A phenylalanine on a helix, set among acidic and basic side chains, marks the site on the DUF190 domain-containing protein of Candidatus Bathyarchaeota archaeon where this nanobody is modelled. All structures and outcomes here are computed predictions, not measurements, and real binding may differ.

Target sequence: MPYKIDIYIGSDNKTRKISRDYLEKLKNWASKVFPAGYTLLKGKGFYNGGSEDSIIVTVLSPENFPLKDEIEFLKRALGQEAILLSKSYIELQVI

Starting nanobody: QVQLQESGGGLVQAGGSLRLSCAASGNTELLRSMGWYRQAPGKEREFVAAISRETMTVYADSVKGRFTISRDNAKNTVYLQMNSLKPEDTAVYYCASLSGEYWGQGTQVTVSS

Folding the sequences together gives this model.
Amino acid sequence: MPYKIDIYIGSDNKTRKISRDYLEKLKNWASKVFPAGYTLLKGKGFYNGGSEDSIIVTVLSPENFPLKDEIEFLKRALGQEAILLSKSYIELQVI
Amino acid sequence: QVQLQESGGGLVQAGGSLRLSCAASGNTELLRSMGWYRQAPGKEREFVAAISRETMTVYADSVKGRFTISRDNAKNTVYLQMNSLKPEDTAVYYCASLSGEYWGQGTQVTVSS
């Protein structure tokens, strides 16, 4: 059963930006956790009348697998207090 | 189910070294990212270091440069090498999965001046 995995990550708490170093930490983590590939999307999050730059790590996976420990690692590596994980069942075709 | 057992704690003089081990047993494929935490008397449990299954590491600022976390996935064991120990490192050290689902019973580390 294929899944769409989305991981929502806010800006660096210290700089309030997505610096090159912050992004490289995220890319290093993603490449090791998702060796078959991943996609980064840039976005903005809106909350309480404000906004911040964000990154979404998106993976189209042929199967579900546990990520809770890996997300907890990422939180500490990036100094984040919360990271959102979304999983959805999908229909997936390679054309 | 997973069981975690710490070892290697003890009494050491300031400036000394200790190596902690955390042996995992049971359904260890459920263990991915692992960490060390510590709790001193009268204080909250605090994060020390974490290691992913792919051996990426992260450290608390208070131990950076003095402690090294490592793992041997074939032995299902995580290690914490503690160098240049200070009295403020005195605590019970716990091994845990980063999700918080599995915890060891802890090992006492006491650093005397």

Residues are numbered sequentially along each chain, not by an antibody scheme. At the start, binder residues A50, S52, M56 and V58 of CDR2 and L98 of CDR3 surround that phenylalanine, target F73. Binder R32 and S33 in CDR1 meet the target's acidic pair, D69 and E70, while framework Y37 and F47 reach target R76. This nanobody is the first working design.

## Trial 1: L30E/A50S

L30E/A50S gives a poorer predicted binder and is dropped. Binder A50 rests against target F73, whereas the more polar serine hardly reaches it, and binder Y37 loses its hydrogen bond to target R76. Position 30 only grazes target D69 with either side chain, though glutamate may be unwelcome near that acid.

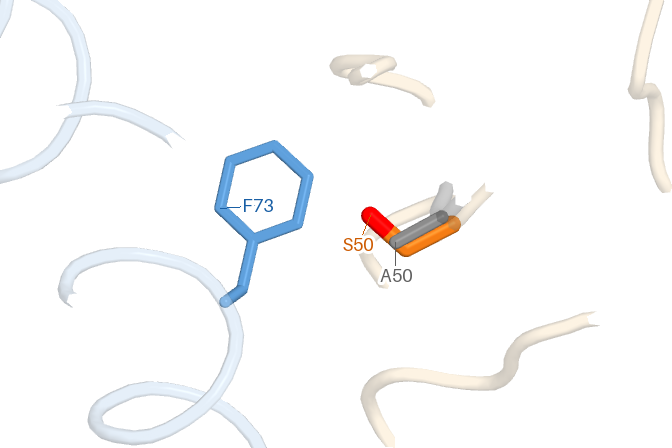
Binder change A50S beside target F73, with the old side chain gray, the new one orange and target residues blue. Here and below, any dashes link polar atoms that lie close in one sampled model; only those that persist from model to model count as bonds in the text.

## Trial 2: L30E/V58N

With L30E/V58N the modelled interface deteriorates, so the working design stays. Binder E30 again lies at the margin of target D69. In CDR2, N58 keeps valine's contacts with target F73 and R76 but loses A77. Either the added charge or the reduced nonpolar contact could be responsible.

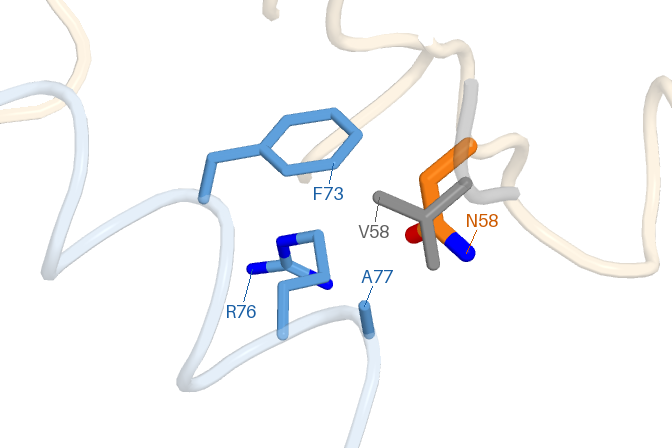
V58N with target F73, R76 and A77.

## Trial 3: S33A/E54G

S33A/E54G is a better predicted binder and becomes the working design. Binder A33 gives up serine's hydrogen bond to target E70, but lies against both D69 and E70 and bonds to D69 through its backbone. G54 sacrifices most contact with target K32 while removing a carboxylate close to target E70, which plausibly relieves repulsion. Nearby, binder R53 gains a backbone hydrogen bond to E70, although binder Y37 and S99 lose hydrogen bonds.

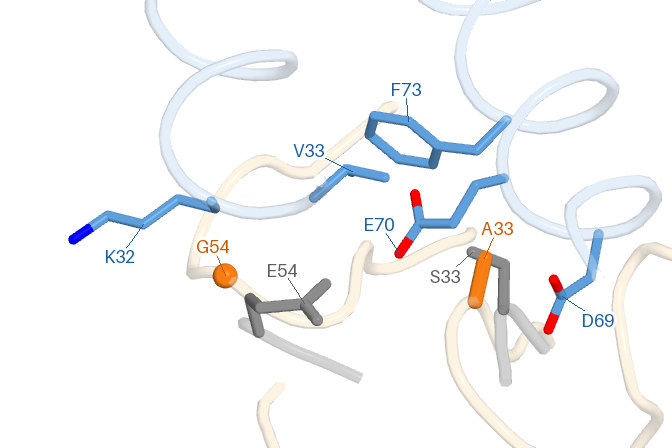
S33A/E54G with target K32, D69, E70 and F73.

## Trial 4: L30F/T55D

The modelled interface improves with L30F/T55D, and both changes are kept. In CDR1, F30 settles against target P66, which leucine only brushed; aromatic rings often pair well with proline. Position 55 has no stable target contact before or after. Hydrogen bonding to target D69 shifts from binder R32 and A33 to L98 and S99. The new ring is the more visible explanation, but its effect is not isolated.

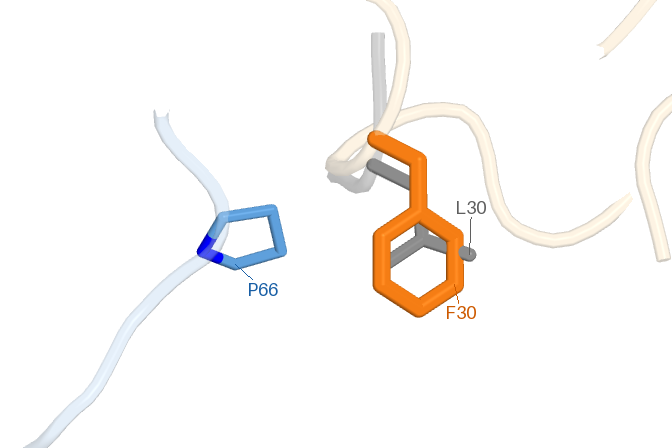
L30F beside target P66.

## Trial 5: F30E/V58N

F30E/V58N yields a poorer predicted binder and is set aside. Glutamate gives up the ring's close contact with target P66, and binder N58 again loses target A77. The backbone hydrogen bond from binder L98 to target D69 also disappears. Both changes replace nonpolar contact surface with polar groups, a likely cost.

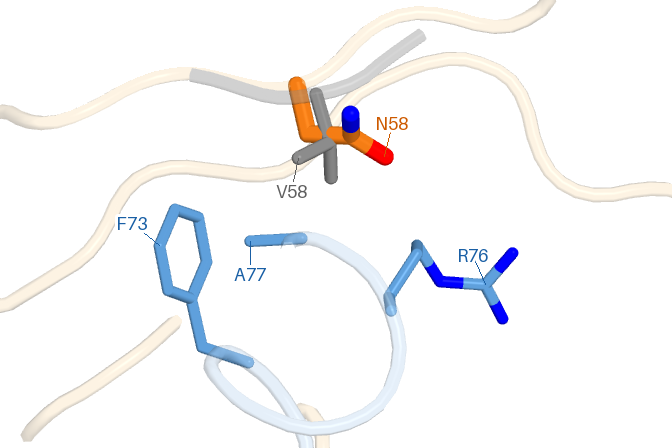
V58N among target F73, R76 and A77.

## Trial 6: A50S/V58N

A50S/V58N leaves predicted binding about the same, and the working design is unchanged. Binder S50 draws away from target F73, but N58 now hydrogen bonds to the F73 backbone and retains R76 and A77. Since this pair is tolerated, binder E30 becomes the likelier liability in trials 1, 2 and 5, although compensation between S50 and N58 is possible.

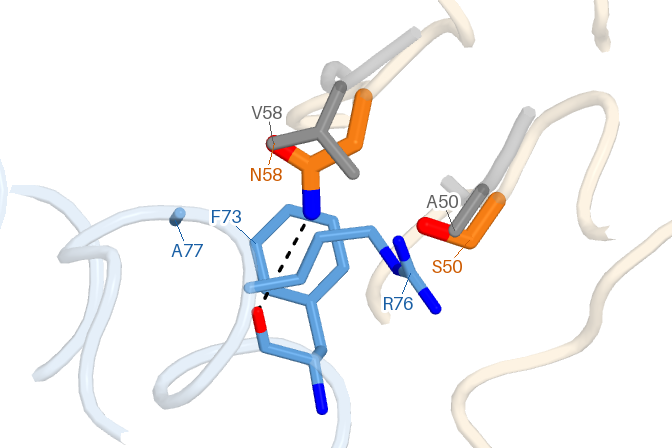
A50S/V58N with target F73, R76 and A77.

## Trial 7: R32K/S99E

R32K/S99E makes a better predicted binder and is carried forward. Binder residue 32 moves its contact from target E70 to D69. Binder E99 still lies against target K68 and D69, but loses serine's hydrogen bonds and brings like charge near D69, so its own contacts do not explain the gain. The benefit may be indirect: binder R53 adds a salt bridge to D69 and a hydrogen bond to the target P66 backbone, and binder A33 regains its backbone bond to D69.

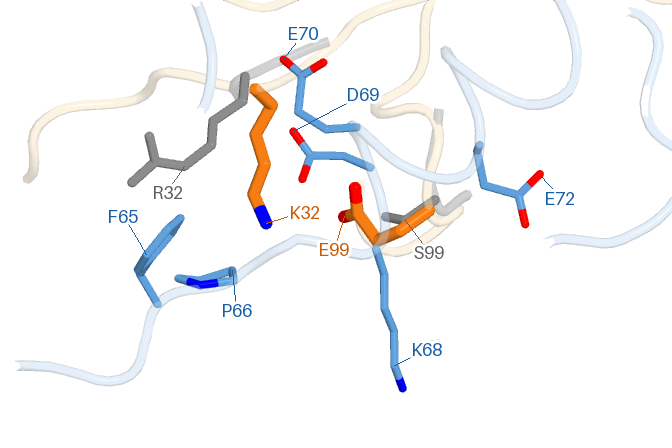
R32K/S99E with target P66, K68, D69 and E70.

## Trial 8: R53H/M56W

Under R53H/M56W the modelled interface deteriorates, and neither change is kept. Binder H53 preserves the backbone hydrogen bond to target E70 but loses the salt bridges to D69 and E70 and the bond to P66. The larger W56 spreads onto target K25, L74, A77 and L78. That wider contact apparently fails to make up for the arginine.

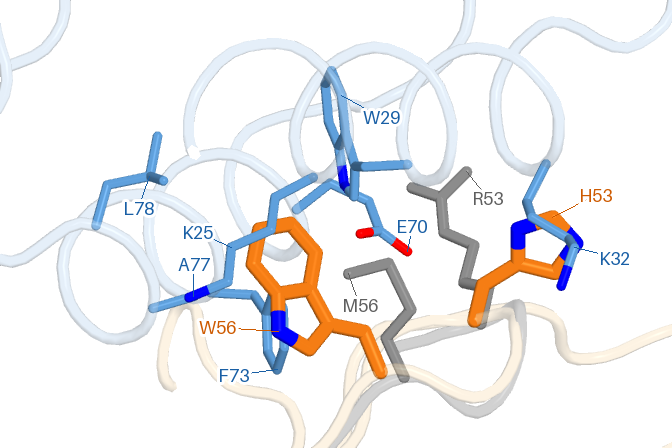
R53H/M56W with target K25, W29, E70, F73, A77 and L78.

## Trial 9: R53N/L98Y

R53N/L98Y is a much poorer predicted binder and is discarded. The nanobody cannot be placed reliably, so its new contacts are unknown. Asparagine lacks the charge that binder R53 offers target D69 and E70, and tyrosine may be too bulky where binder L98 fits against D69, E72 and F73.

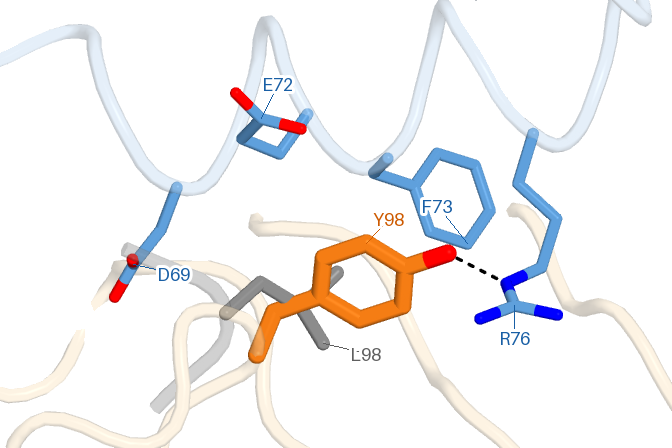
L98Y with target D69, E72, F73 and R76.

## Trial 10: A33N/E99T

A poorer predicted binder results from A33N/E99T, leaving the working design in place. Binder N33 hydrogen bonds to target D69 and E70, and T99 removes a like charge near D69, both seemingly helpful. However, binder R53 loses its links to target D69 and P66, and binder K32 leaves D69. Asparagine may compete with arginine for the acidic pair.

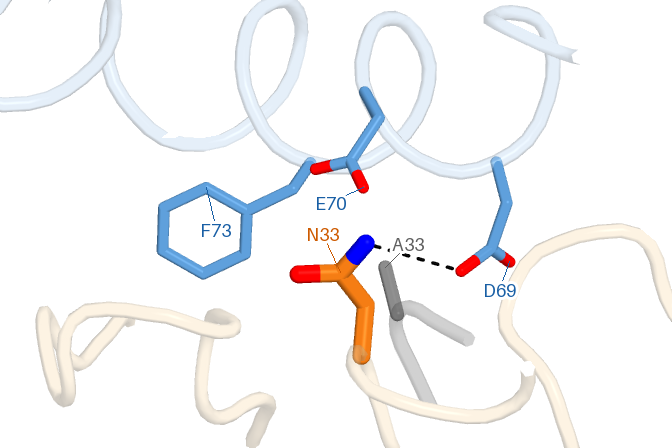
A33N with target D69, E70 and F73.

## Trial 11: S52E/L98M

The modelled interface deteriorates sharply with S52E/L98M, which is dropped. Binder M98 keeps leucine's contacts and adds a backbone hydrogen bond to target D69. Binder E52 still touches target F73 but puts negative charge beside E70, and binder R53 again loses D69 and P66. Repulsion at position 52 is the more plausible cause.

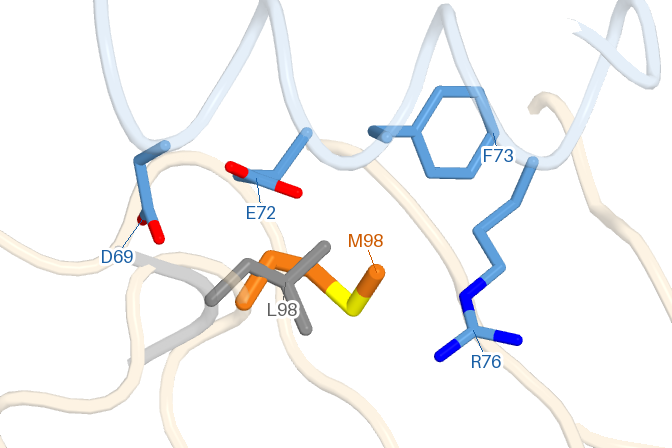
L98M with target D69, E72, F73 and R76.

## Trial 12: S52Y/E99R

S52Y/E99R produces a much poorer predicted binder and is not retained. No dependable arrangement of the complex emerges. Tyrosine may overfill the space where binder S52 meets target F73, while R99 would bring positive charge near target K68 as well as D69.

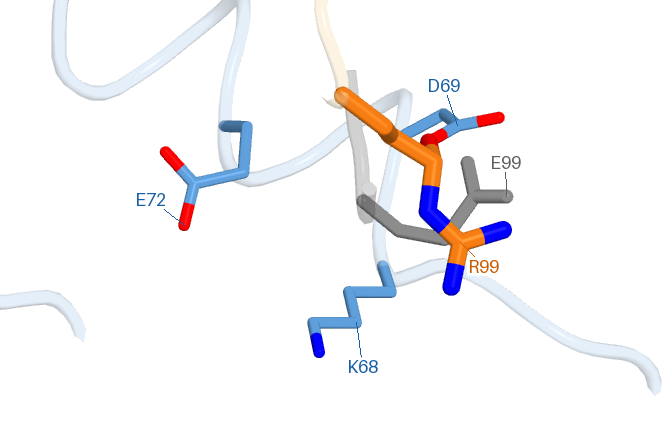
E99R with target K68, D69 and E72.

## Trial 13: S52R/T57R

With S52R/T57R the nanobody is a far poorer predicted binder, and the working design stands. Its position on the target is too uncertain to assign contacts. Beforehand, binder S52 sits against target F73 and T57 only skims it. Large losses now accompany acidic, aromatic and basic replacements at 52, suggesting a size limit, although each comes with another change.

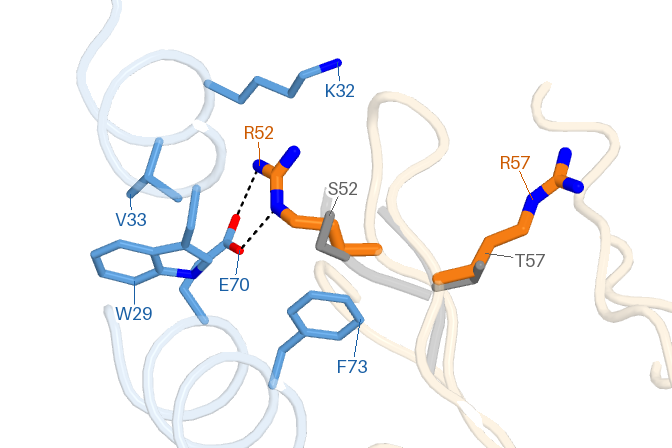
S52R/T57R with target W29, K32, E70 and F73.

## Trial 14: R53Y/V58D

R53Y/V58D is a poorer predicted binder and is set aside. Of arginine's contacts, binder Y53 keeps only the backbone hydrogen bond to target E70. Binder D58 makes only glancing contact with target F73 and R76, so a charge complementary to R76 does not appear to replace valine's nonpolar fit.

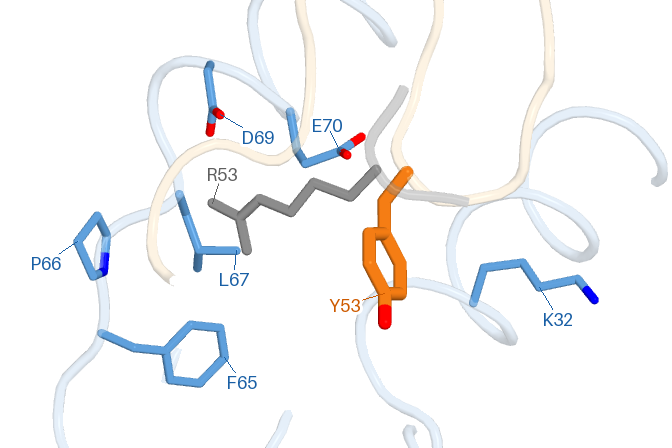
R53Y with target P66, D69 and E70.

## Trial 15: G54E/E99S

After G54E/E99S the modelled interface deteriorates markedly, so these reversions are not kept. Binder S99 recovers its hydrogen bonds to target D69. Binder E54 touches target K32 and V33 but again sits close to E70, while binder R53 loses its D69 salt bridge and A33 loosens from the acidic pair. This fits the repulsion inferred in trial 3, though either reversion may contribute.

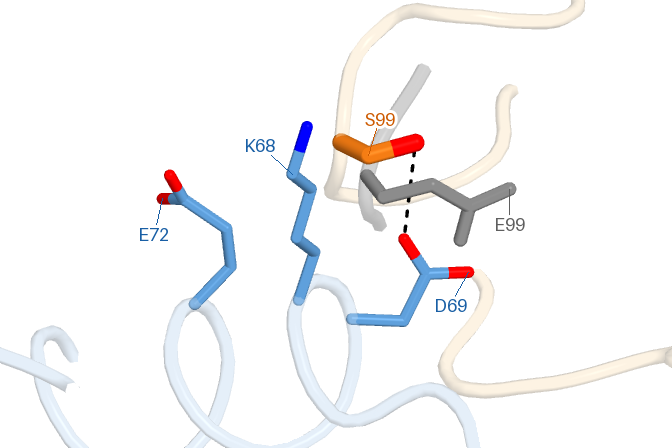
E99S with target K68, D69 and E72.

## Trial 16: A50L/E99I

A50L/E99I gives a much poorer predicted binder and is discarded. Without a trustworthy model of the complex, any explanation is tentative. Leucine may crowd target F73 where binder A50 fits, and isoleucine puts a branched nonpolar group at a position facing the charged target K68 and D69.

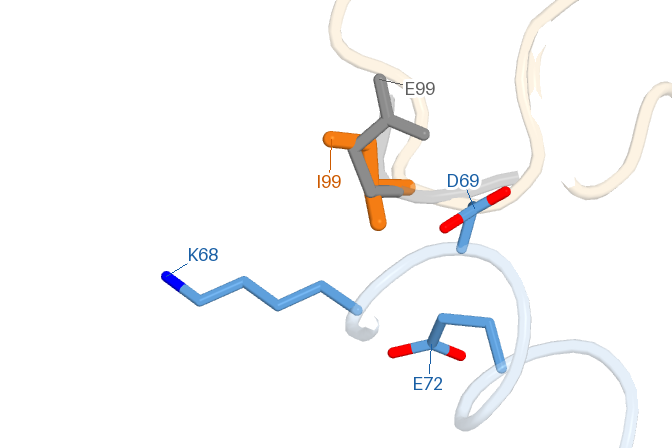
E99I laid onto the earlier design's pose, with target K68, D69 and E72.

## Trial 17: R53L/E99L

The modelled interface deteriorates with R53L/E99L, and the working design remains. Binder L53 keeps contact and a backbone hydrogen bond with target E70 but cannot form salt bridges. Binder L99 lies against target K68 and E72 and bonds to D69 through its backbone. Removing like charge at 99 seems insufficient to offset the loss of arginine.

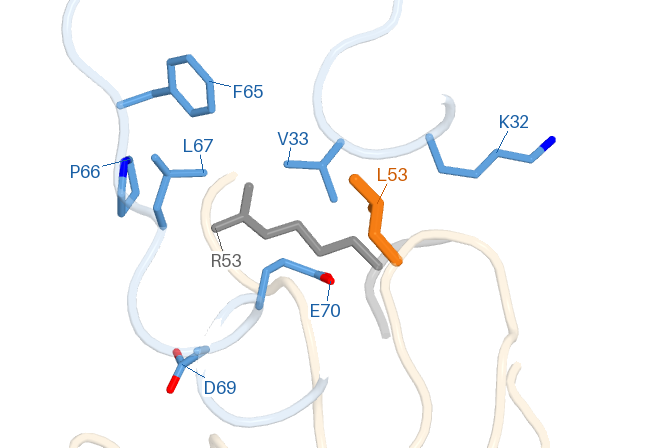
R53L with target K32, P66, D69 and E70.

## Trial 18: A33V/A50Y

A33V/A50Y is a far poorer predicted binder and is dropped. Binder V33 touches target D69 and E70 but loses alanine's backbone hydrogen bond. Binder Y50 reaches beyond target F73 to E72 and hydrogen bonds to D69. Meanwhile, binder K32 loses its D69 contact and R53 its links to D69 and P66, suggesting that added bulk disturbs the arrangement around the acids.

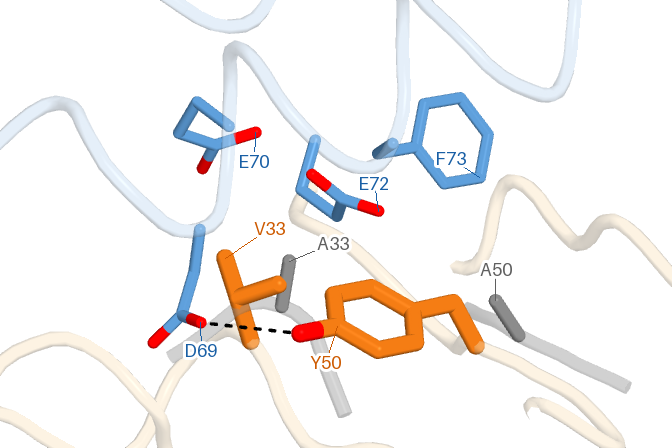
A33V/A50Y with target D69, E70, E72 and F73.

## The final design

The best design is the one from trial 7. It carries L30F/R32K/S33A/E54G/T55D/S99E, has a confidently modelled interface, and is a far better predicted binder than the start.

Final sequence: QVQLQESGGGLVQAGGSLRLSCAASGNTEFLKAMGWYRQAPGKEREFVAAISRGDMTVYADSVKGRFTISRDNAKNTVYLQMNSLKPEDTAVYYCASLEGEYWGQGTQVTVSS

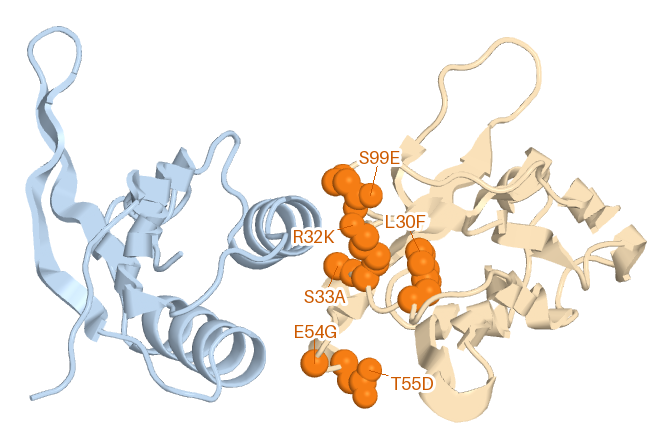
The whole final complex, with the target pale blue, the binder pale orange and side chains that differ from the start as orange spheres.

## What the target wants

The predictions favor a binder that offers positive charge to target D69 and E70 and fits closely around F73. Because changes come in pairs, preferences at single positions are inferences. The clearest is arginine at binder position 53, which bridges both acids and reaches the target P66 backbone; every variant replacing it fares worse. Binder K32 and a small A33 support this region, and G54 bonds through its backbone to target K32 without bringing an acid near E70.

Around target F73, the predictions favor small binder residues at 50 and 52 and medium nonpolar ones at 56, 58 and 98, with framework F47 against target R76. Serine at 50 and asparagine at 58 are tolerated together. Binder F30, D55 and E99 each arrive with an improvement, but their roles are less certain: the first two are not among the final contacts, and E99 sits near both target K68 and the like-charged D69.

The predictions disfavor glutamate at binder positions 30, 52 and 54, and larger side chains at 33 or bulky ones at 50 and 52. Extra hydrogen bonds or wider contact bring no predicted gain when R53 loses its hold on the acidic pair.